# Shaping a minibinder against riboflavin kinase

This site on an alphaproteobacterial riboflavin kinase mixes nonpolar side chains with charged and hydrogen-bonding groups across helices, strands and loops. A binder must cover the greasy surface without stranding polar groups away from water.

Target sequence: MTKLELPVRIRGVVAHGDKRGRGLGFPTANLISGMPVGLDYGVYASETVILGDMSKTYASVTSFGIRPTFDGADRRIETHILDFNEDIYDREIEVSLLAFLRPERRFASVKDLVAAMRGDIMATRSRTRS

Starting binder, a helical design of 79 residues: QNLDSRDPEEFVFDIAVEVAEREGIDFSQSDVRGALGVFQRVFRRLVEAGRPTADTLEREARAIVEARAEEVARERAAQ

Predicted starting complex, target first:
């Protein structure tokens, strides 16, 4: 099996999230070119830089996943930037995936989902703070 | 520094679970992440304005999570 070695850098433009209504404002990065080959689907500890505003690197939790569509399947990168409160829709970001945290999975309840996300945030903060 | 022992994100997490159980809403990972993002924006403004209480943070997180629950319910009804 051919795997990319971390860290992996991915650039994307922050798209609005769900088309069905106004999103809650968290960034979803779209890749400008083909998806990385050999990257496992899952959740990663990461760092994010907003291109064009080079003042800070942010800790982030990034999901790399796949969604079925009517025309096939879409691969998606969704990044939750920690300690961040600016609207960056339509901005380009660079996400550096630092560590694989867990595979993407379906959850039986919102309680289980939240517990996993809480763990992702804790693990990410641990890896990105000195 | 926070005066309370709770992580600010825990308000959104706890309320998302509560609302999901109460309303029968199946939040996606994107739904919860979105609520966290909005709350982070509100949290920064509250911190800049003063020292928010746990009650204020919980109230704001609840408003955000419940607003998303209403959107999810409308999306399901439209399907």
């Amino acid at each position: 099996m051919t795997k990319l070695e971390l860290p992996v850098r991915i650039r994307g433009v922050v798209a609005h999230g769900d088309k069905r209504g106004r999103g809650l404002g968290f960034p979803t990065a779209n890749l400008i070119s083909g998806m990385p080959v050999g990257l496992d689907y899952g959740v990663y500890a990461s760092e994010t830089v907003i291109l064009g505003d080079m003042s800070k690197t942010y800790a982030s939790v990034t999901s790399f996943g796949i969604r079925p569509t009517f025309d096939g399947a879409d691969r998606r990168i969704e990044t939750h930037i920690l300690d961040f409160n600016e609207d960056i829709y339509d901005r380009e970001i660079e996400v550096s995936l630092l560590a694989f945290l867990r595979p993407e999975r379906r959850f039986a309840s919102v309680k289980d989902l939240v517990a996993a996300m809480r763990g992702d945030i804790m693990a990410t903060r641990s890896r990105t703070r000195s | 520094q926070n005066l309370d022992s709770r992580d600010p994100e825990e308000f959104v997490f706890d309320i998302a679970v509560e609302v999901a159980e109460r309303e029968g809403i199946d939040f996606s990972q994107s739904d919860v992440r979105g609520a966290l993002g909005v709350f982070q924006r509100v949290f920064r403004r509250l911190v800049e304005a003063g020292r928010p209480t746990a009650d204020t943070l919980e109230r704001e997180a609840r408003a955000i999570v419940e607003a998303r629950a209403e959107e999810v319910a409308r999306e399901r009804a439209a399907q």

All structures are model-generated, and the effects on binding are predicted from them rather than measured. Each step makes substitutions in the incumbent, the best binder so far.

## 1. Phe13Val + Gln40Asp

The binder is modified through Phe13Val + Gln40Asp, and its predicted affinity falls sharply. In the binder's first helix, Phe13 lies against target Val114, Met117, Arg118 and Ile121; in its second, Gln40 skims target His80 through Asn85. The variant cannot be placed reliably. Valine probably covers too little surface, but either substitution could be responsible.

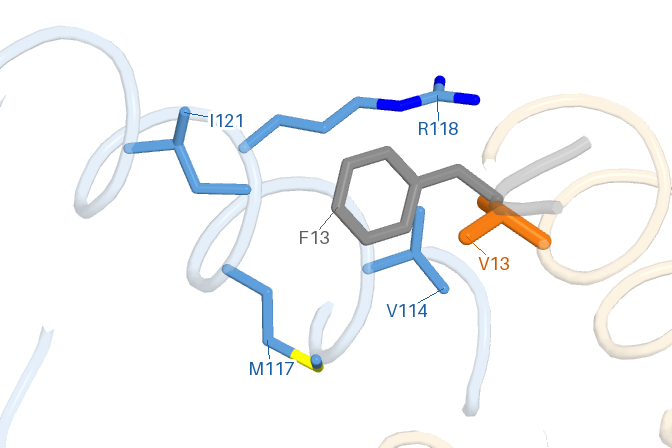
Phe13Val, with the old side chain gray, the new one orange and target Val114, Met117, Arg118 and Ile121 blue. Dashes in these pictures mark polar contacts in a single prediction; some don't hold up in repeat predictions, and the text doesn't count them.

## 2. Arg41Asn + Glu71Tyr

Carrying Arg41Asn + Glu71Tyr, the binder forms a much weaker predicted interaction than the incumbent. The asparagine still meets target Asn85, and the tyrosine, in the third helix, hydrogen-bonds to target Asp18. However, the binder shifts, losing its Asp14 salt bridge to target Arg118 and contacts with target Leu113 and Leu24. Those losses apparently outweigh the new bond.

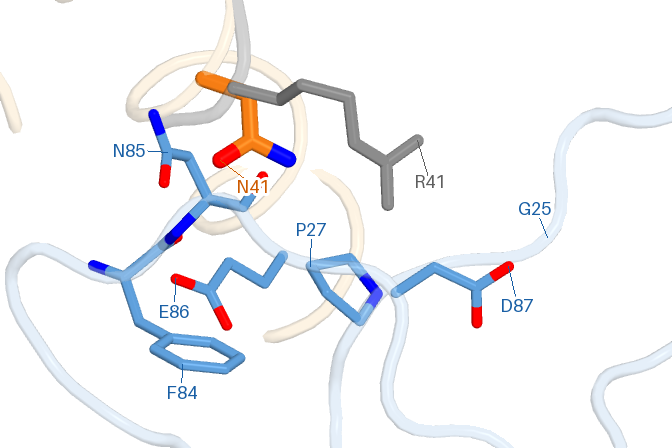
Arg41Asn near target Phe84, Asn85 and Glu86.

## 3. Gly34Tyr

When introduced into the second helix, Gly34Tyr severely impairs predicted binding. The glycine grazes target Phe26, and the variant has no dependable placement. There may be no room here for a ring.

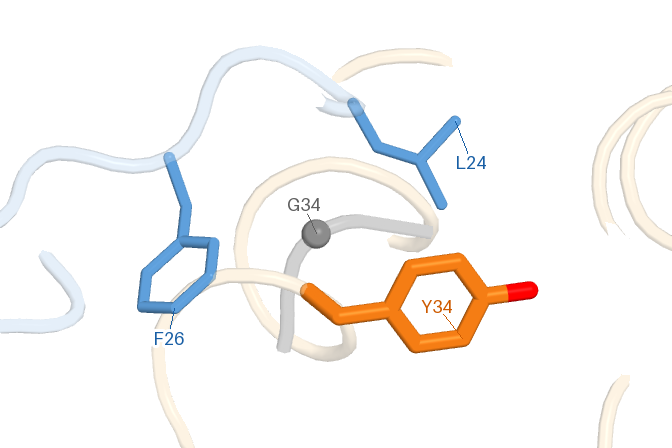
Gly34Tyr overlaid on the earlier pose, near target Leu24 and Phe26.

## 4. Gln40Ala

Relative to the incumbent, Gln40Ala is predicted to make a far poorer binder. Although the glutamine only brushes target His80 through Asn85, no convincing complex forms without it. Its reach and its amide may matter more than such light contact suggests.

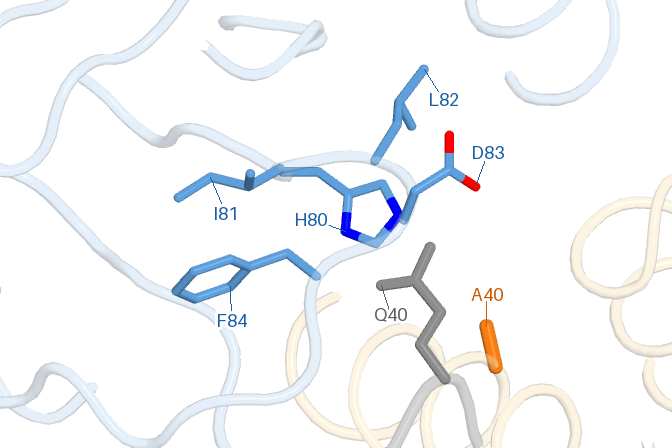
Gln40Ala overlaid on the earlier pose, beside target His80 through Phe84.

## 5. Ser30Val + Gln79Thr

According to the prediction, the Ser30Val + Gln79Thr variant binds far worse than the incumbent. Binder Ser30 hydrogen-bonds to target Glu78, while the binder's terminal Gln79 has no steady partner. The variant's placement is uncertain. Losing the serine hydroxyl is the likelier cause, though it is not isolated.

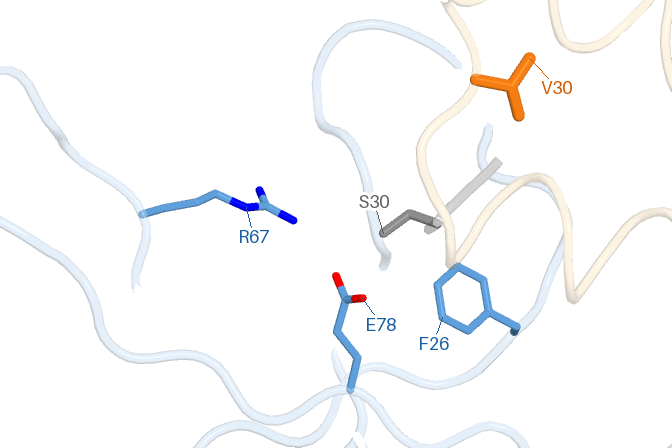
Ser30Val overlaid on the earlier pose, near target Phe26, Arg67 and Glu78.

## 6. Glu75Trp

The Glu75Trp variant is expected to bind much less avidly than the incumbent. This third-helix glutamate sits near target Asp18, so removing its charge might relieve repulsion. Yet no reliable complex emerges, and the contacts do not explain why.

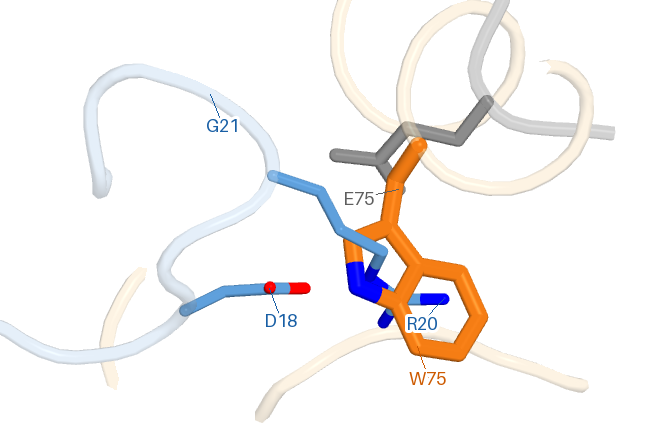
Glu75Trp overlaid on the earlier pose, near target Asp18, Arg20 and Gly21.

## 7. Phe27Val

With Phe27Val, the binder's computed affinity drops steeply. The phenylalanine reaches from the loop between the first two helices to target Val110. The variant has no settled position, perhaps because valine is too short to span that gap.

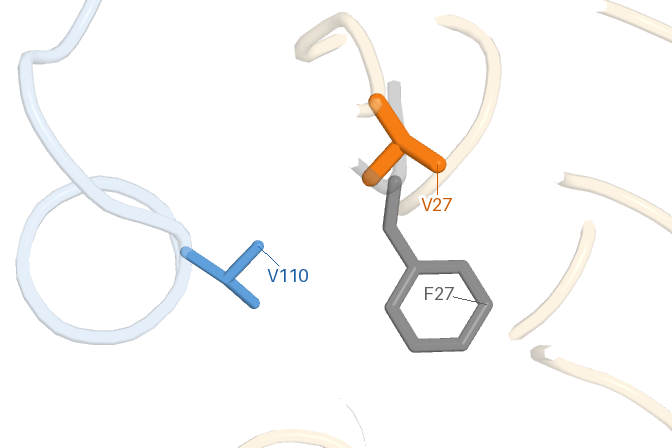
Phe27Val beside target Val110.

## 8. Val17Thr + Asp31Asn

Carrying Val17Thr + Asp31Asn, the binder is expected to interact far more weakly than the incumbent. Binder Val17 rests on target Val110, Lys111 and Val114, whereas binder Asp31 has no lasting contact. The variant cannot be positioned with confidence. A hydroxyl on nonpolar surface may be costly, but so may the lost charge.

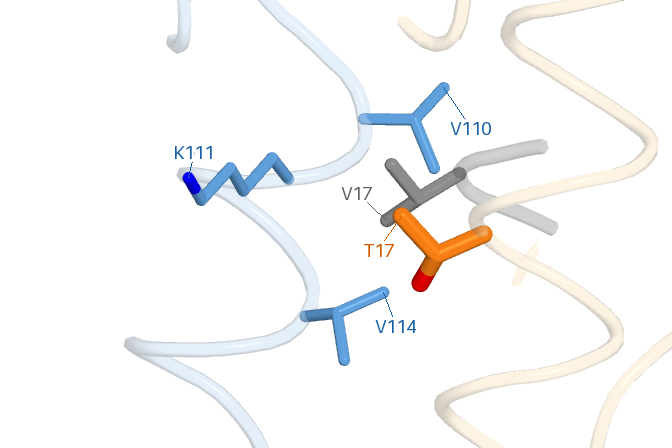
Val17Thr beside target Val110, Lys111 and Val114.

## 9. Val32Leu + Arg44Lys

Introduced together into the second helix, Val32Leu + Arg44Lys improve predicted binding. Both positions keep their partners: target Leu113 and Met117 for the leucine, target Asn85 for the lysine. Binder Asp7 and Glu10 gain salt bridges to target Arg125 and Arg118, respectively, and binder Glu9 meets target Ile121, though some packing is lost elsewhere. Leucine may fill its nonpolar site better, but neither substitution can be credited alone. This variant becomes the incumbent.

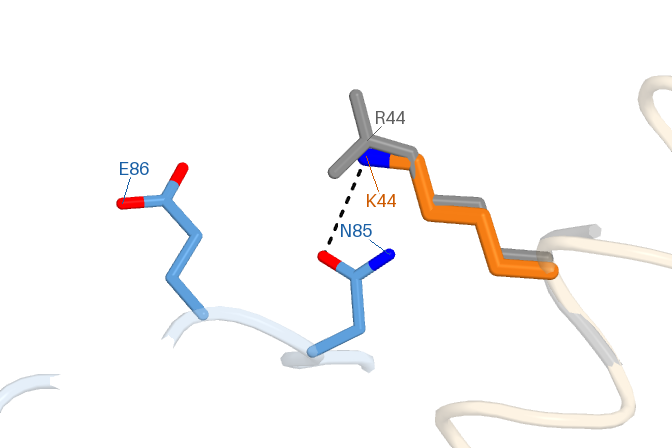
Arg44Lys near target Asn85 and Glu86.

## 10. Asp14Tyr + Arg41Val

Against the new incumbent, Asp14Tyr + Arg41Val gives a far poorer predicted binder. The aspartate pairs with target Arg118, and the arginine leans on target Phe26 and Asn85. Neither replacement holds a steady contact, and binder Gln29 loses its hydrogen bond to target Ser63. Both substitutions plausibly contribute.

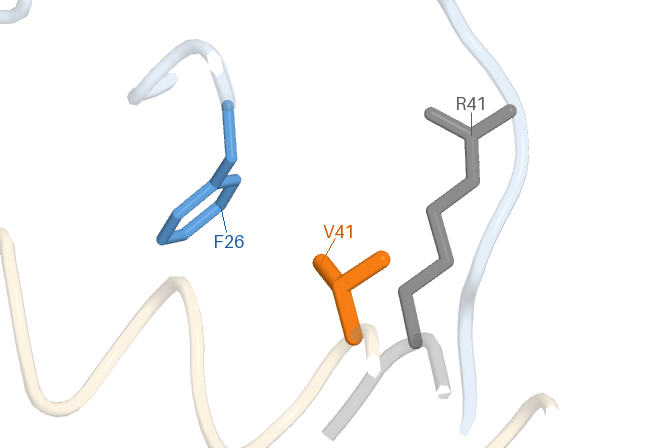
Arg41Val near target Phe26, with the old binder overlaid on the new pose.

## 11. Arg33Leu

According to the prediction, the Arg33Leu variant binds about as well as the incumbent. In the second helix, leucine keeps the contact with target His80, gives up a hydrogen bond to target Ser63 and reaches target Met117. Binder Val38 also meets target Leu24. Added packing seems to offset the polar loss, and the incumbent stays.

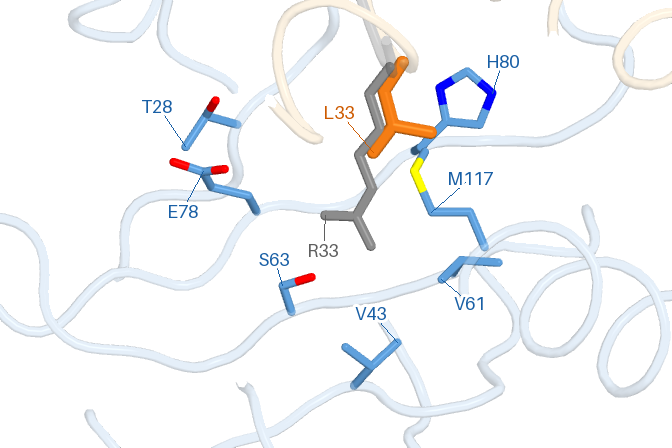
Arg33Leu among target Ser63, Glu78, His80 and Met117.

## 12. Lys44Tyr

The Lys44Tyr variant is expected to bind far less avidly than the incumbent. Where lysine touches target Asn85, tyrosine lodges among target Val61, His80, Met117 and Ile121 and hydrogen-bonds to target Asp120. The binder shifts, and its Gln29 loses the bond to target Ser63. One well-surrounded side chain apparently cannot repay a disturbed interface.

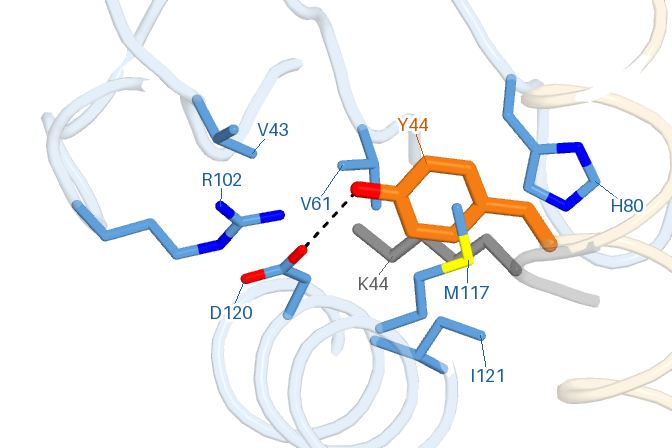
Lys44Tyr near target His80, Met117 and Asp120, with the old binder overlaid on the new pose.

## 13. Asp14Trp + Ser30Phe

The binder takes on Asp14Trp + Ser30Phe, and its predicted affinity falls greatly. Bulky rings replace the salt-bridge partner of target Arg118 and a small residue bordering target Glu78. No trustworthy complex results; lost charge pairing and crowding are both possible causes.

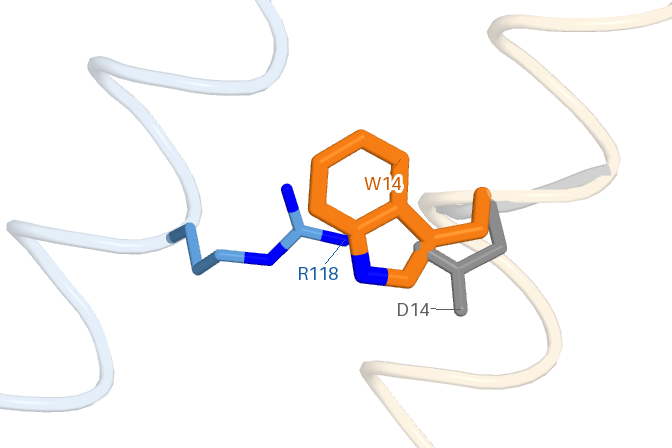
Asp14Trp overlaid on the earlier pose, beside target Arg118.

## 14. Gly37Ala + Lys44Arg

Carrying Gly37Ala + Lys44Arg, the binder forms a much weaker modelled interaction than the incumbent. Alanine, like glycine, only grazes target Phe26 and His80. The restored arginine pairs with target Asp83 but approaches target Arg125, which loses its bridge to binder Asp7. Binder Gln40 also loses a hydrogen bond to the backbone of target Phe84. Either charge repulsion or the added methyl could be at fault.

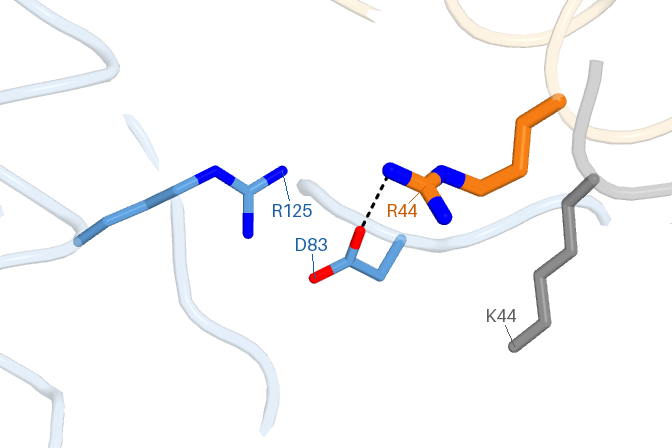
Lys44Arg near target Asp83 and Arg125, with the old binder overlaid on the new pose.

## 15. Phe13Leu + Gly34Ser

When introduced into this binder, Phe13Leu + Gly34Ser impairs predicted binding. Leucine retains target Val114 and Arg118 but no longer reaches target Met117 or Ile121, while serine merely brushes target Gly25 and Phe26. Reduced nonpolar coverage is a plausible cause, although the serine may share the blame.

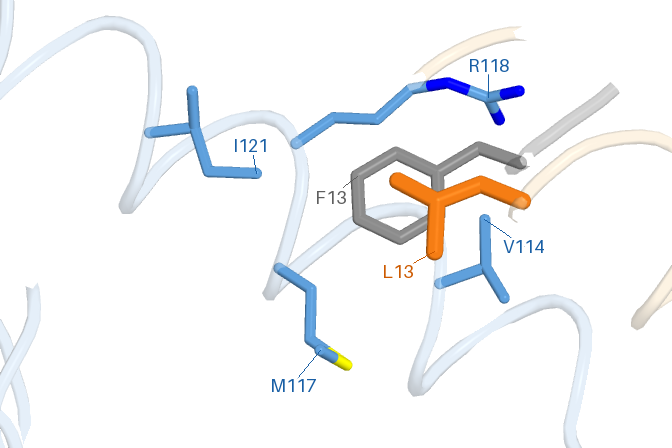
Phe13Leu with target Val114, Met117, Arg118 and Ile121.

## 16. Ala16Lys

Relative to the incumbent, Ala16Lys is expected to make a much poorer binder. This first-helix alanine hardly meets target Val110, and the variant finds no reliable placement. So slight a contact leaves the loss unexplained.

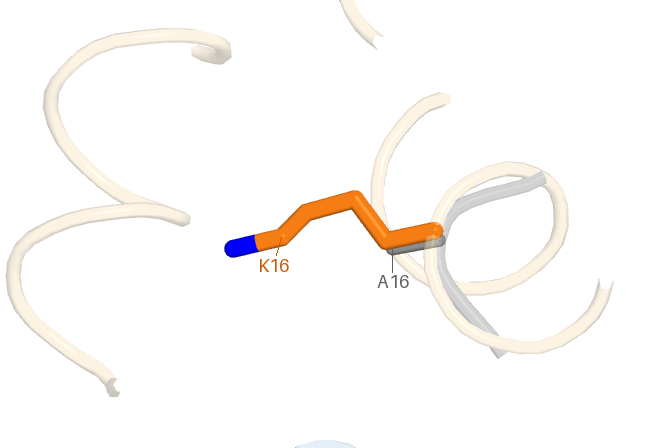
Ala16Lys overlaid on the earlier pose, with no target residue close enough to draw.

## 17. Glu21Phe + Gln29Glu

The prediction has the Glu21Phe + Gln29Glu variant binding worse than the incumbent. Binder position 21 loses a faint contact with target Lys111. Position 29 trades hydrogen bonds to target Ser63 and Arg102 for a salt bridge with that arginine, but now holds a negative charge near target Asp120. Repulsion may cancel the benefit, though neither substitution is tested alone.

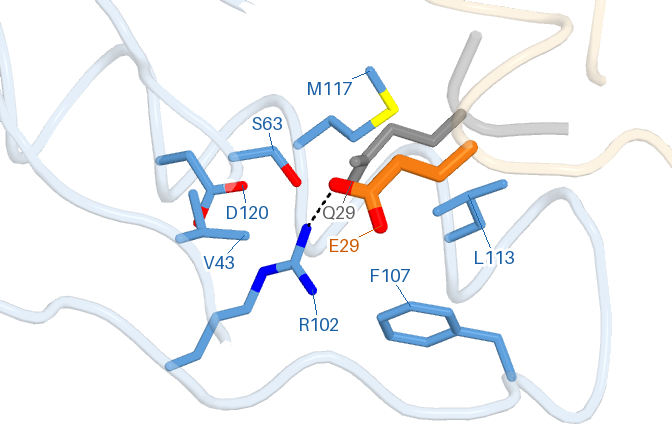
Gln29Glu among target Ser63, Arg102 and Asp120.

## 18. Arg68Tyr

The Arg68Tyr variant is predicted to bind more avidly than the incumbent. The third-helix arginine only skims target Arg20 and Gly21, whereas tyrosine settles against target Leu24. A ring probably suits this nonpolar spot better than a positive charge does, even though binder Glu9 moves near the like-charged target Asp83. The substitution is kept.

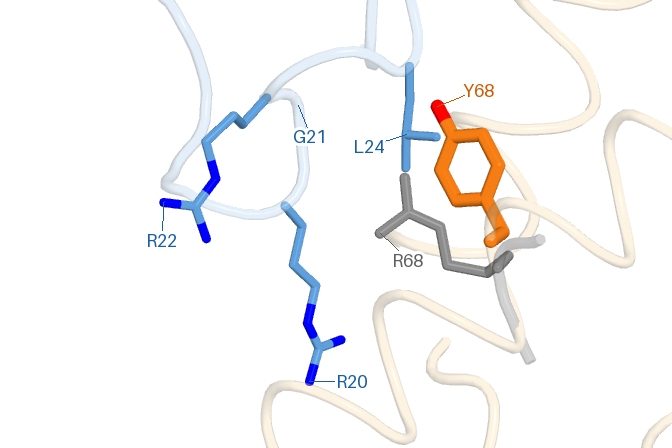
Arg68Tyr near target Arg20, Gly21, Arg22 and Leu24.

## What this target wants

The best design carries Val32Leu + Arg44Lys + Arg68Tyr. It has a confidently modelled interface and is predicted to bind far better than the start.

Final sequence: QNLDSRDPEEFVFDIAVEVAEREGIDFSQSDLRGALGVFQRVFKRLVEAGRPTADTLEREARAIVEAYAEEVARERAAQ

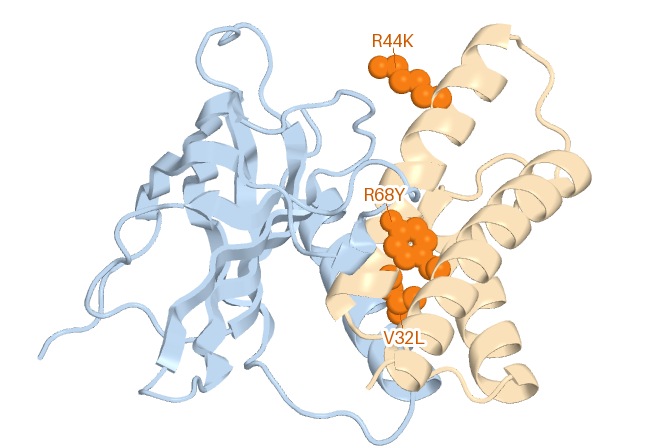
The final complex, with the target pale blue, the binder pale orange and the side chains that differ from the start as orange spheres.

The predictions favor broad nonpolar coverage of the target helix from Val110 to Ile121, supplied by binder Phe13, Val17, Phe27 and Leu32, along with an aromatic ring at binder position 68 against target Leu24. Acidic residues border this surface: binder Asp14 pairs with target Arg118, binder Asp7 and Glu9 with target Arg125, and binder Asp31 and Glu75 with target Arg20.

On the binder's second helix, they favor neutral hydrogen-bonding side chains: Gln29 for target Ser63 and Arg102, Ser30 for target Glu78, and Gln40 for target His80 and the backbone that follows it. Binder Arg41 and Lys44 lay long side chains against target Asn85, while binder position 33 accepts arginine or leucine.

In the binder, the predictions argue against shortening Phe27 or Gln40, putting large rings at positions 34, 44 or 75, and placing lysine at 16. Paired substitutions suggest, less firmly, leaving Phe13 and Asp14 alone. A new hydrogen bond or salt bridge is not enough reason to keep a substitution, especially when established contacts give way around it.